Target, a porin family protein from an unclassified Leptolyngbya: MAGQAAFAQPEEEDEPKQERGYIGIGGNVGFSGDESALGDGGFAIVSRTRIFDYLSLRNSTVFGDETASLFALTGEVPLTNSGGDITAIPFVGGGVWLHGELDPLLSVGVDVPLNDFTVTTRINVGFDNENTDAGLLIGIGYNFSLF

Starting design, a 94-residue minibinder: EEEEEEEEKLLFLLYLLIFLIIFYIVFKKIIKKIIKKIKKKKKKKKKDDKDKDKDKDDDDDDDELEEIIEILKKIEKIVEPIMFIIFNIIVVLI

Backbone model:
């Protein structure tokens, strides 16, 4: 007769506001240096994952005559507007870069989250015994949370 | 309990990343050493051929040494980007 098996609609769980990280592509344009893609420029793959509050691990691969991989641990401060939305995430950090050998790297920049994507601007400075390679990387990544 | 599982995952992925970075460095060093040894042999052979005699059996060896160097550089050019892409993926997994 009368059915009253009405299930309450499942309440939407609180979704994390901050993405855990991103992976994407971009391009690098060199300022200084002449022997690697960091200093010359090229196509790039970028990634980021947040390890702790305000700390992320970032990797960039810059393709070129001498392809390089850049690793940085970065501290970051999410900037919010008056509505509490994150508008920009400046970061600074350092690590290593792989360009046939392993050498120190400094990295600074800004991430700008845009819904499902993040636009990243990174300035990387890779040190070498004789040279310093530096470049500006601009990329876009697809954001992920728990996947 | 859940903190321990996340810590174990993080440590495993960090150890894996460090291991692969070390493997990359060793790979690059080995390739460079092999190419350097081949170039040394090629340079020494050209000097001997110029000064001593015309051993025609050795001429084909010089061309093959240069081909081997090209192959090693091609392998390096293919493997290096693949390893760097893997590094990007491991960062995402951490």
């Amino acid at each position: 007769m009368a059915g009253q098996a009405a299930f309450a609609q499942p309440e939407e769980e609180d979704e994390p506001k901050q993405e855990r990280g991103y992976i994407g592509i971009g391009g690098n344009v060199g300022f200084s240096g002449d022997e690697s893609a960091l200093g010359d420029g090229g196509f790039a793959i970028v990634s980021r994952t947040r390890i702790f509050d305000y700390l992320s691990l970032r990797n960039s691969t810059v393709f070129g005559d001498e392809t390089a991989s850049l690793f940085a641990l970065t501290g970051e401060v999410p900037l919010t507007n008056s509505g509490g939305d994150i508008t920009a995430i400046p970061f600074v950090g350092g690590g290593v870069w792989l360009h046939g050998e392993l050498d120190p790297l400094l990295s600074v920049g800004v991430d700008v989250p845009l819904n499902d994507f993040t636009v990243t601007t990174r300035i990387n400075v890779g040190f070498d015994n004789e040279n310093t390679d530096a470049g500006l990387l601009i990329g876009i990544g697809y954001n992920f949370s728990l996947f | 309990e859940e903190e321990e599982e996340e810590e174990e995952k993080l440590l495993f992925l960090l150890y894996l990343l460090i291991f692969l970075i070390i493997f990359y460095i060793v790979f690059k060093k080995i390739i460079k050493k092999i190419i350097k040894k081949i170039k040394k042999k090629k340079k020494k052979k050209k000097k001997d051929d110029k000064d001593k005699d015309k051993d025609k059996d050795d001429d084909d060896d010089d061309d093959e040494l240069e081909e081997i160097i090209e192959i090693l550089k091609k392998i390096e050019k293919i493997v290096e980007p693949i390893m760097f892409i893997i590094f990007n993926i491991i960062v995402v997994l951490i």

The site lies mostly on the target's β-strands, where greasy side chains such as I23, F71 and L98 surround the polar S47, N59 and T61. It also takes in R20 and the loops around D65 and G100. The binder lays two helices against this surface.

All the structures and binding outcomes here come from computation, and none has been measured. Each round mutates the template, meaning the best design so far, and is judged against it.

## Round 1: positions 84 and 93

Is F84→T + L93→I predicted to help binding, hurt it or leave it alone? It hurts.

In the template, F84 on the second helix rests against the target's T61, T67, A68, S69 and L98, while L93 hydrogen-bonds to the backbone of the target's R20 region through R20 itself. The variant has no reliable placement. Threonine probably cannot cover the ring's footprint, though either mutation could be responsible.

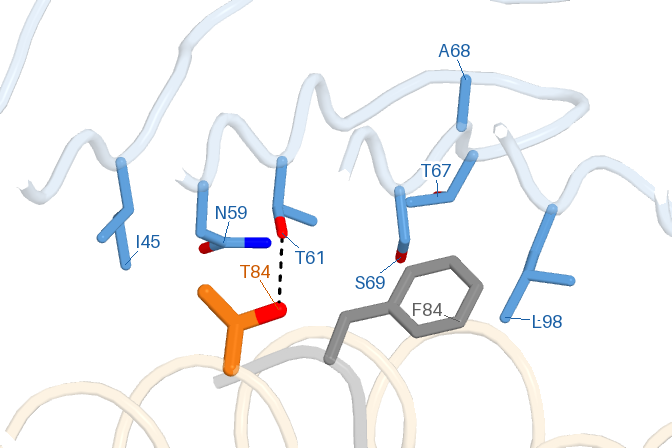
F84→T beside the target's T61, S69 and L98, with the old side chain gray, the new one orange and target residues blue. Only one of the repeated predictions is pictured each time, with dashes for its possible hydrogen bonds; the text goes by what most predictions agree on, which may be fewer bonds.

## Round 2: positions 28 and 88

Is K28→M + N88→Q a stronger or weaker binder in the prediction? Weaker.

K28, on the first helix, touches the target's G100. N88 sits mid-interface on the second, hydrogen-bonding to the target's S47, N59 and T61. The variant's pose is uncertain. Glutamine carries the same amide one carbon farther out, which may spoil that network, but this pair cannot establish it.

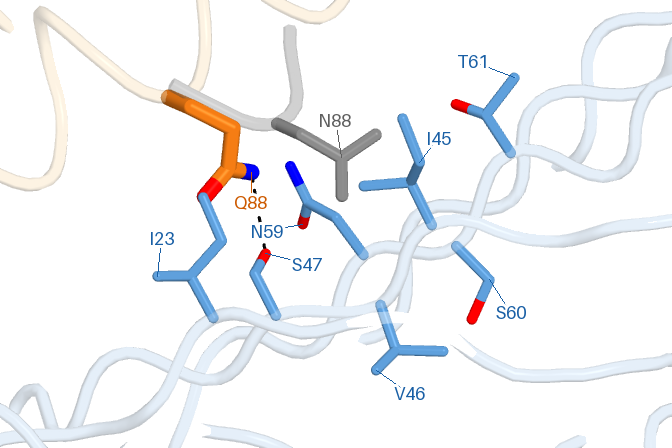
N88→Q among the target's S47, N59 and T61.

## Round 3: position 87

Is F87→Y bad news for predicted binding? Yes, it suffers.

F87 packs against the target's F71 and L98. Tyrosine adds only a hydroxyl, yet no convincing pose remains. This greasy patch may have little to offer a polar group.

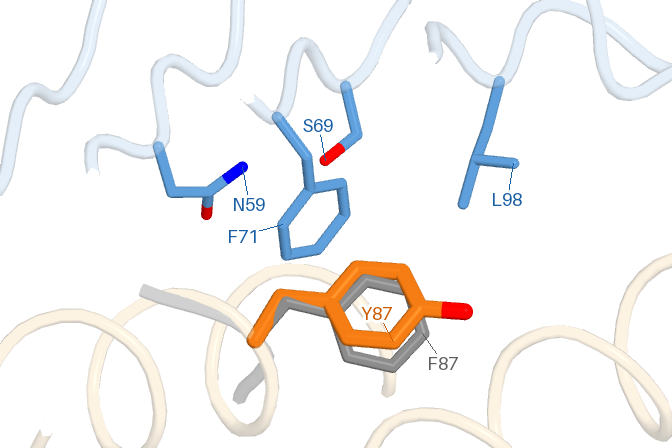
F87→Y, laid onto the template's pose, near the target's F71 and L98.

## Round 4: positions 85 and 92

Does I85→Y + V92→W bring stronger predicted binding? No, it weakens.

Both sit on the second helix, I85 against the target's F63 and V92 against its I23 and F144. The variant cannot be placed with confidence. Large rings may crowd spaces that suit compact side chains, though the two effects cannot be separated.

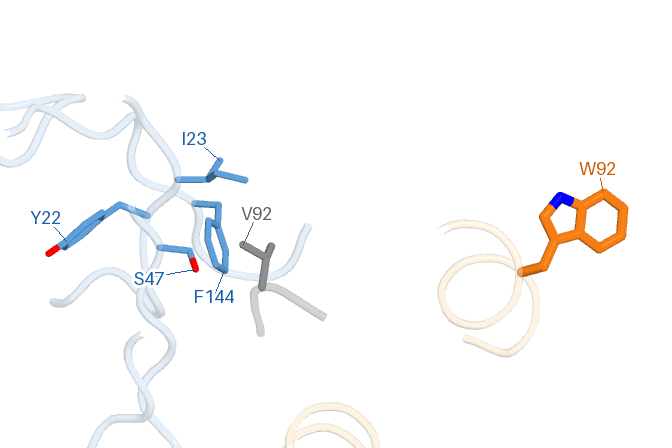
V92→W, laid onto the template's pose, near the target's I23 and F144.

## Round 5: position 87

How does F87→T affect predicted affinity? It is detrimental.

Again the pose is unreliable. Threonine likely falls short of the target's F71 and L98. Together with the tyrosine result, this suggests the position needs both bulk and a wholly nonpolar surface.

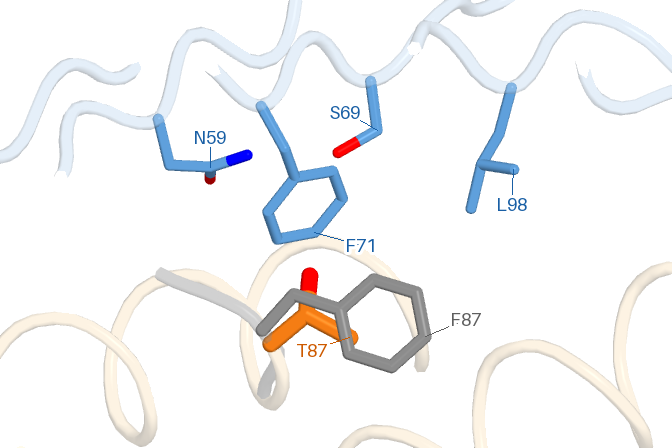
F87→T near the target's F71 and L98.

## Round 6: positions 88 and 94

Does N88→T + I94→Q come out stronger or weaker in the model? Weaker.

The variant finds no dependable fit. Threonine may be too short to bridge the target's S47, N59 and T61 as N88 does. Meanwhile, glutamine replaces the greasy terminal I94, which leans on the target's T49 and makes a backbone hydrogen bond with R20. Either change could matter.

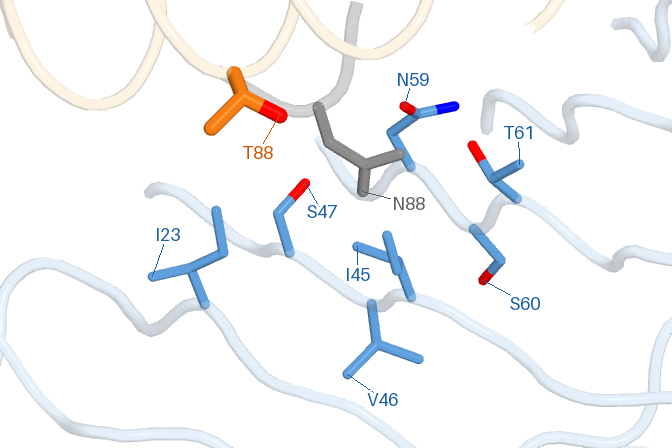
N88→T, laid onto the template's pose, among the target's S47, N59 and T61.

## Round 7: position 91

Does V91→Q spell trouble for predicted binding? Yes, binding drops.

V91 nestles among the target's S47, R48, T49, L57 and N59. With glutamine, the pose becomes doubtful. A longer, polar side chain plausibly fits this snug spot poorly.

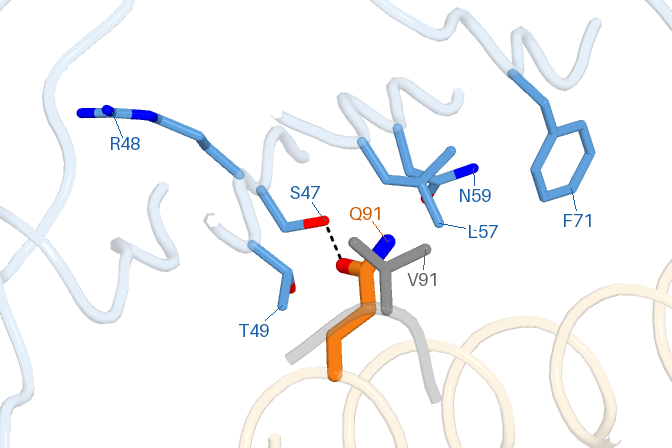
V91→Q beside the target's S47, T49 and L57.

## Round 8: position 81

Does P81→A strengthen predicted binding? Yes, and it joins the template.

P81 packs on the target's F63, which alanine only grazes. The binder's Y24 gains packing on the target's G100, but I85 loses F63, and backbone hydrogen bonds from F84 to the target's T61 and from N88 to its N59 disappear. These contacts hardly explain the gain. Proline disrupts helical hydrogen bonding, so alanine may simply let the second helix form more regularly.

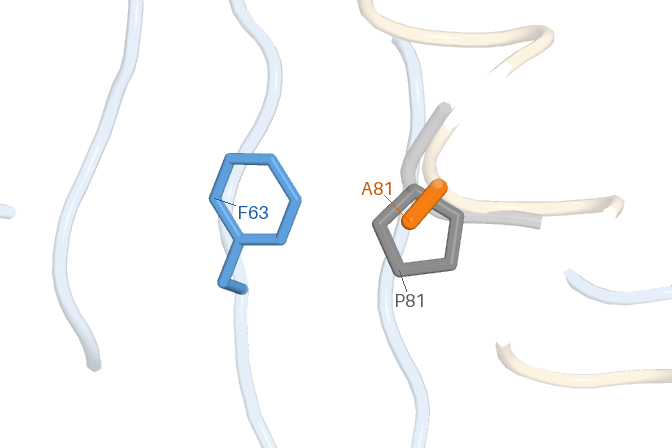
P81→A next to the target's F63.

## Round 9: position 88

Is N88→H expected to be enhancing, neutral or detrimental? Enhancing, so it is carried forward.

Histidine keeps the hydrogen bonds to the target's S47, N59 and T61 and extends the packing to V46 and S60, although the binder's V91 loses touch with the target's S47 and F71. The flat ring can both donate and accept hydrogen bonds while covering more surface. Since the glutamine and threonine variants fared worse, shape seems to matter as well as polarity.

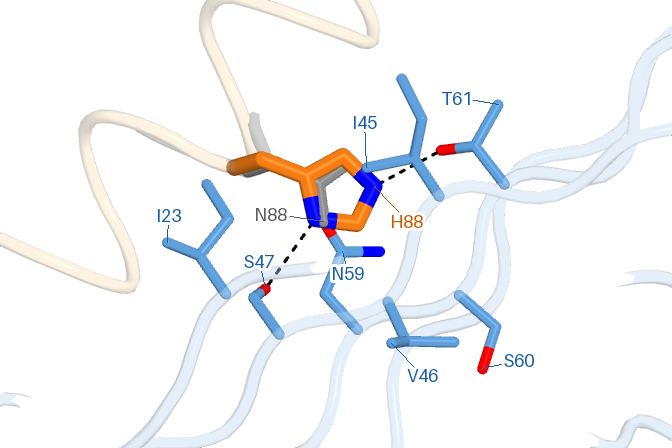
N88→H among the target's V46, S47, N59, S60 and T61.

## Round 10: positions 84 and 92

Is F84→Y + V92→T predicted to be stronger or weaker than the template? Far weaker.

Here F84 still covers the target's T61, T67, A68, S69 and L98, and V92 meets its I23, F144 and F147. Each mutation brings a hydroxyl into a packed surface, and no trustworthy pose results. The cost of burying polar groups is a reasonable explanation, without telling us which one matters more.

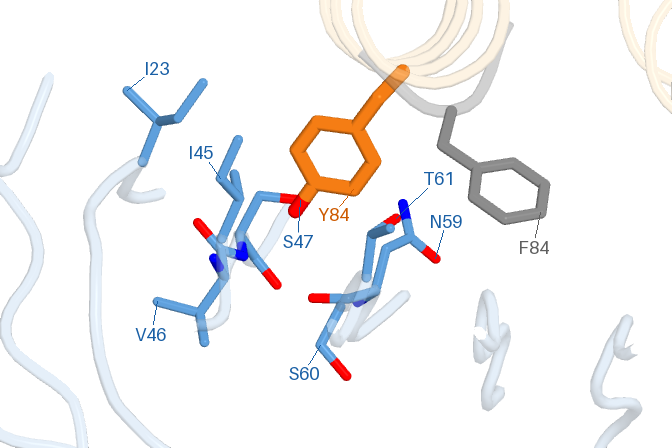
F84→Y, shown with the target's I45, S47, N59 and T61.

## Round 11: position 80

Is E80→D bad news in the prediction? Yes, binding falls sharply.

E80 only brushes the target's T67, and aspartate keeps its charge, yet the variant has no settled pose. The contacts do not account for this. Aspartate is less suited to helices than glutamate, so the cause may lie within the binder.

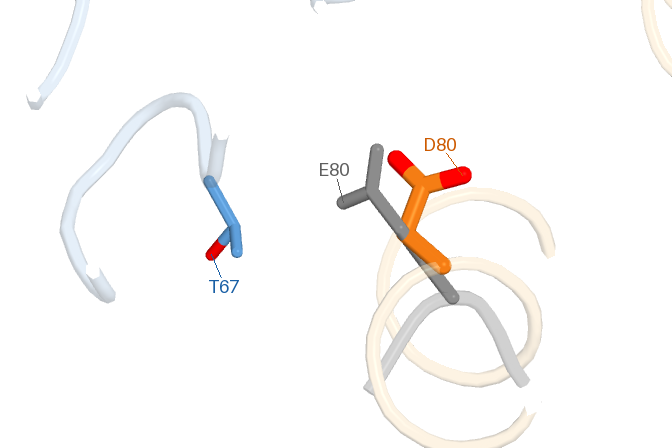
E80→D near the target's T67.

## Round 12: position 28

Does K28→M yield stronger predicted binding? No, it roughly matches the template, which keeps its lysine.

Methionine packs on the target's G100 just as lysine does, and the binder's V91 regains the target's S47. The charge appears dispensable. This points to N88→Q as the likelier problem in round 2, although the template has since changed.

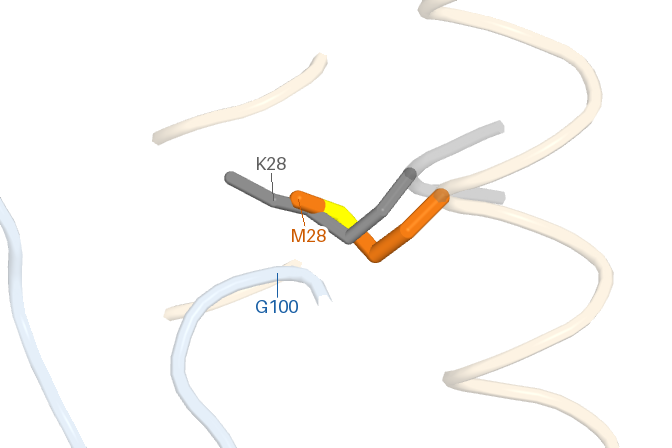
K28→M against the target's G100.

## Round 13: positions 2 and 25

Does E2→S + I25→L raise, lower or preserve predicted affinity? It raises it, and both mutations are kept.

Position 2 makes no lasting contact with the target before or after. On the first helix, L25 packs on the target's E101 and L102 as I25 did. The contacts offer no explanation; leucine's greater liking for helices could contribute, but neither mutation is tested alone.

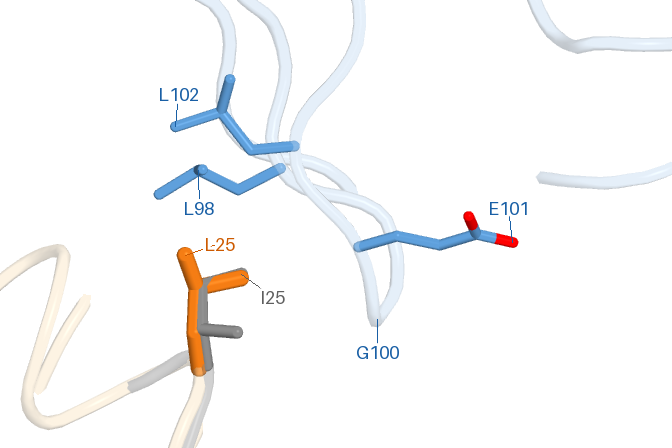
I25→L beside the target's E101 and L102.

## Round 14: positions 6 and 9

Is E6→R + K9→R a stronger or weaker binder as modelled? Stronger, and it becomes the template.

Neither position, early in the first helix, holds a steady target contact beforehand. Now R6 hydrogen-bonds to the backbone of the target's I51. Both arginines also lie near the target's R20, where like charges should repel. The new bond may outweigh that cost, but the credit belongs to the pair.

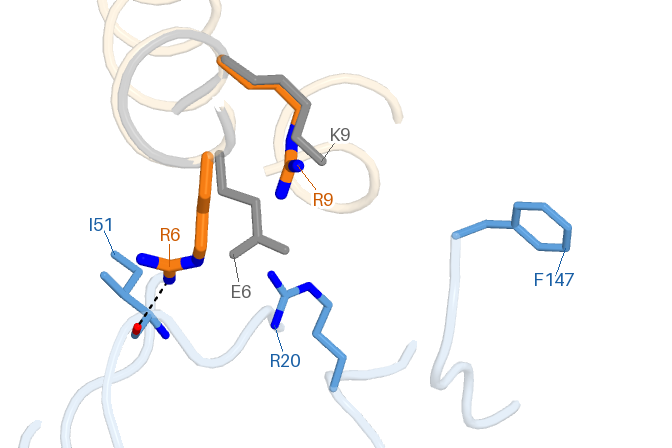
E6→R and K9→R near the target's R20 and I51.

## Round 15: positions 80 and 87

Does E80→D + F87→Y hurt predicted binding? Yes, severely.

In the template, E80 skims the target's T67 and F87 presses on its F71 and L98. The variant has no credible pose. Each mutation has already fared worse alone, and the improved template does not rescue the combination.

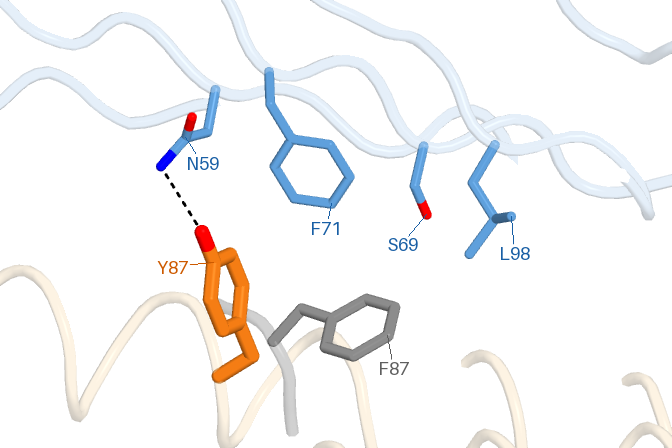
F87→Y near the target's F71 and L98.

## What this target wants

The best design comes from round 14: ESEEEREERLLFLLYLLIFLIIFYLVFKKIIKKIIKKIKKKKKKKKKDDKDKDKDKDDDDDDDELEEIIEILKKIEKIVEAIMFIIFHIIVVLI

It carries E2→S + E6→R + K9→R + I25→L + P81→A + N88→H. Its predicted binding is far better than the starting design's, and its modelled interface is confident.

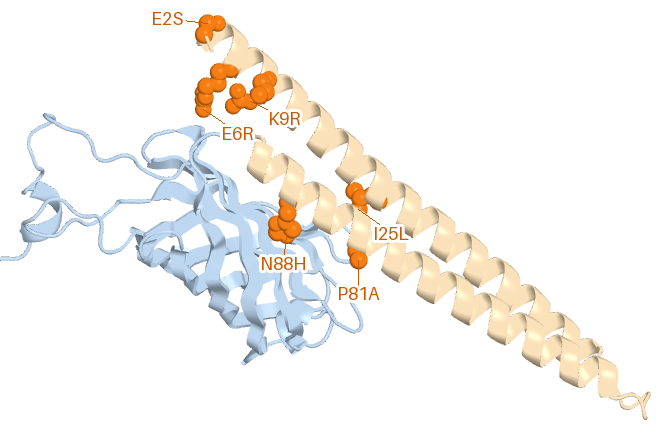
The final complex, with the target pale blue, the binder pale orange and side chains that differ from the start as orange spheres.

The predictions favor a hydrophobic helical face around one well-fitted polar residue. That residue is the binder's H88, hydrogen-bonding to the target's S47, N59 and T61. Around it, they favor phenylalanine at 84 and 87, with 87 covering the target's F71 and L98, and compact nonpolar side chains at 91 and 92. The evidence is most direct for 87, 88 and 91, since 84 and 92 change only in pairs.

On the first helix, L17, I21, Y24 and L25 cover the target's F71, L98 and G100 loop, while position 28 accepts lysine or methionine. The predictions also favor arginines at 6 and 9, taken together, and helix-friendly residues at 80 and 81. They argue against aspartate at 80, proline at 81, and hydroxyls, amides or large size changes at the hydrophobic anchors of the second helix.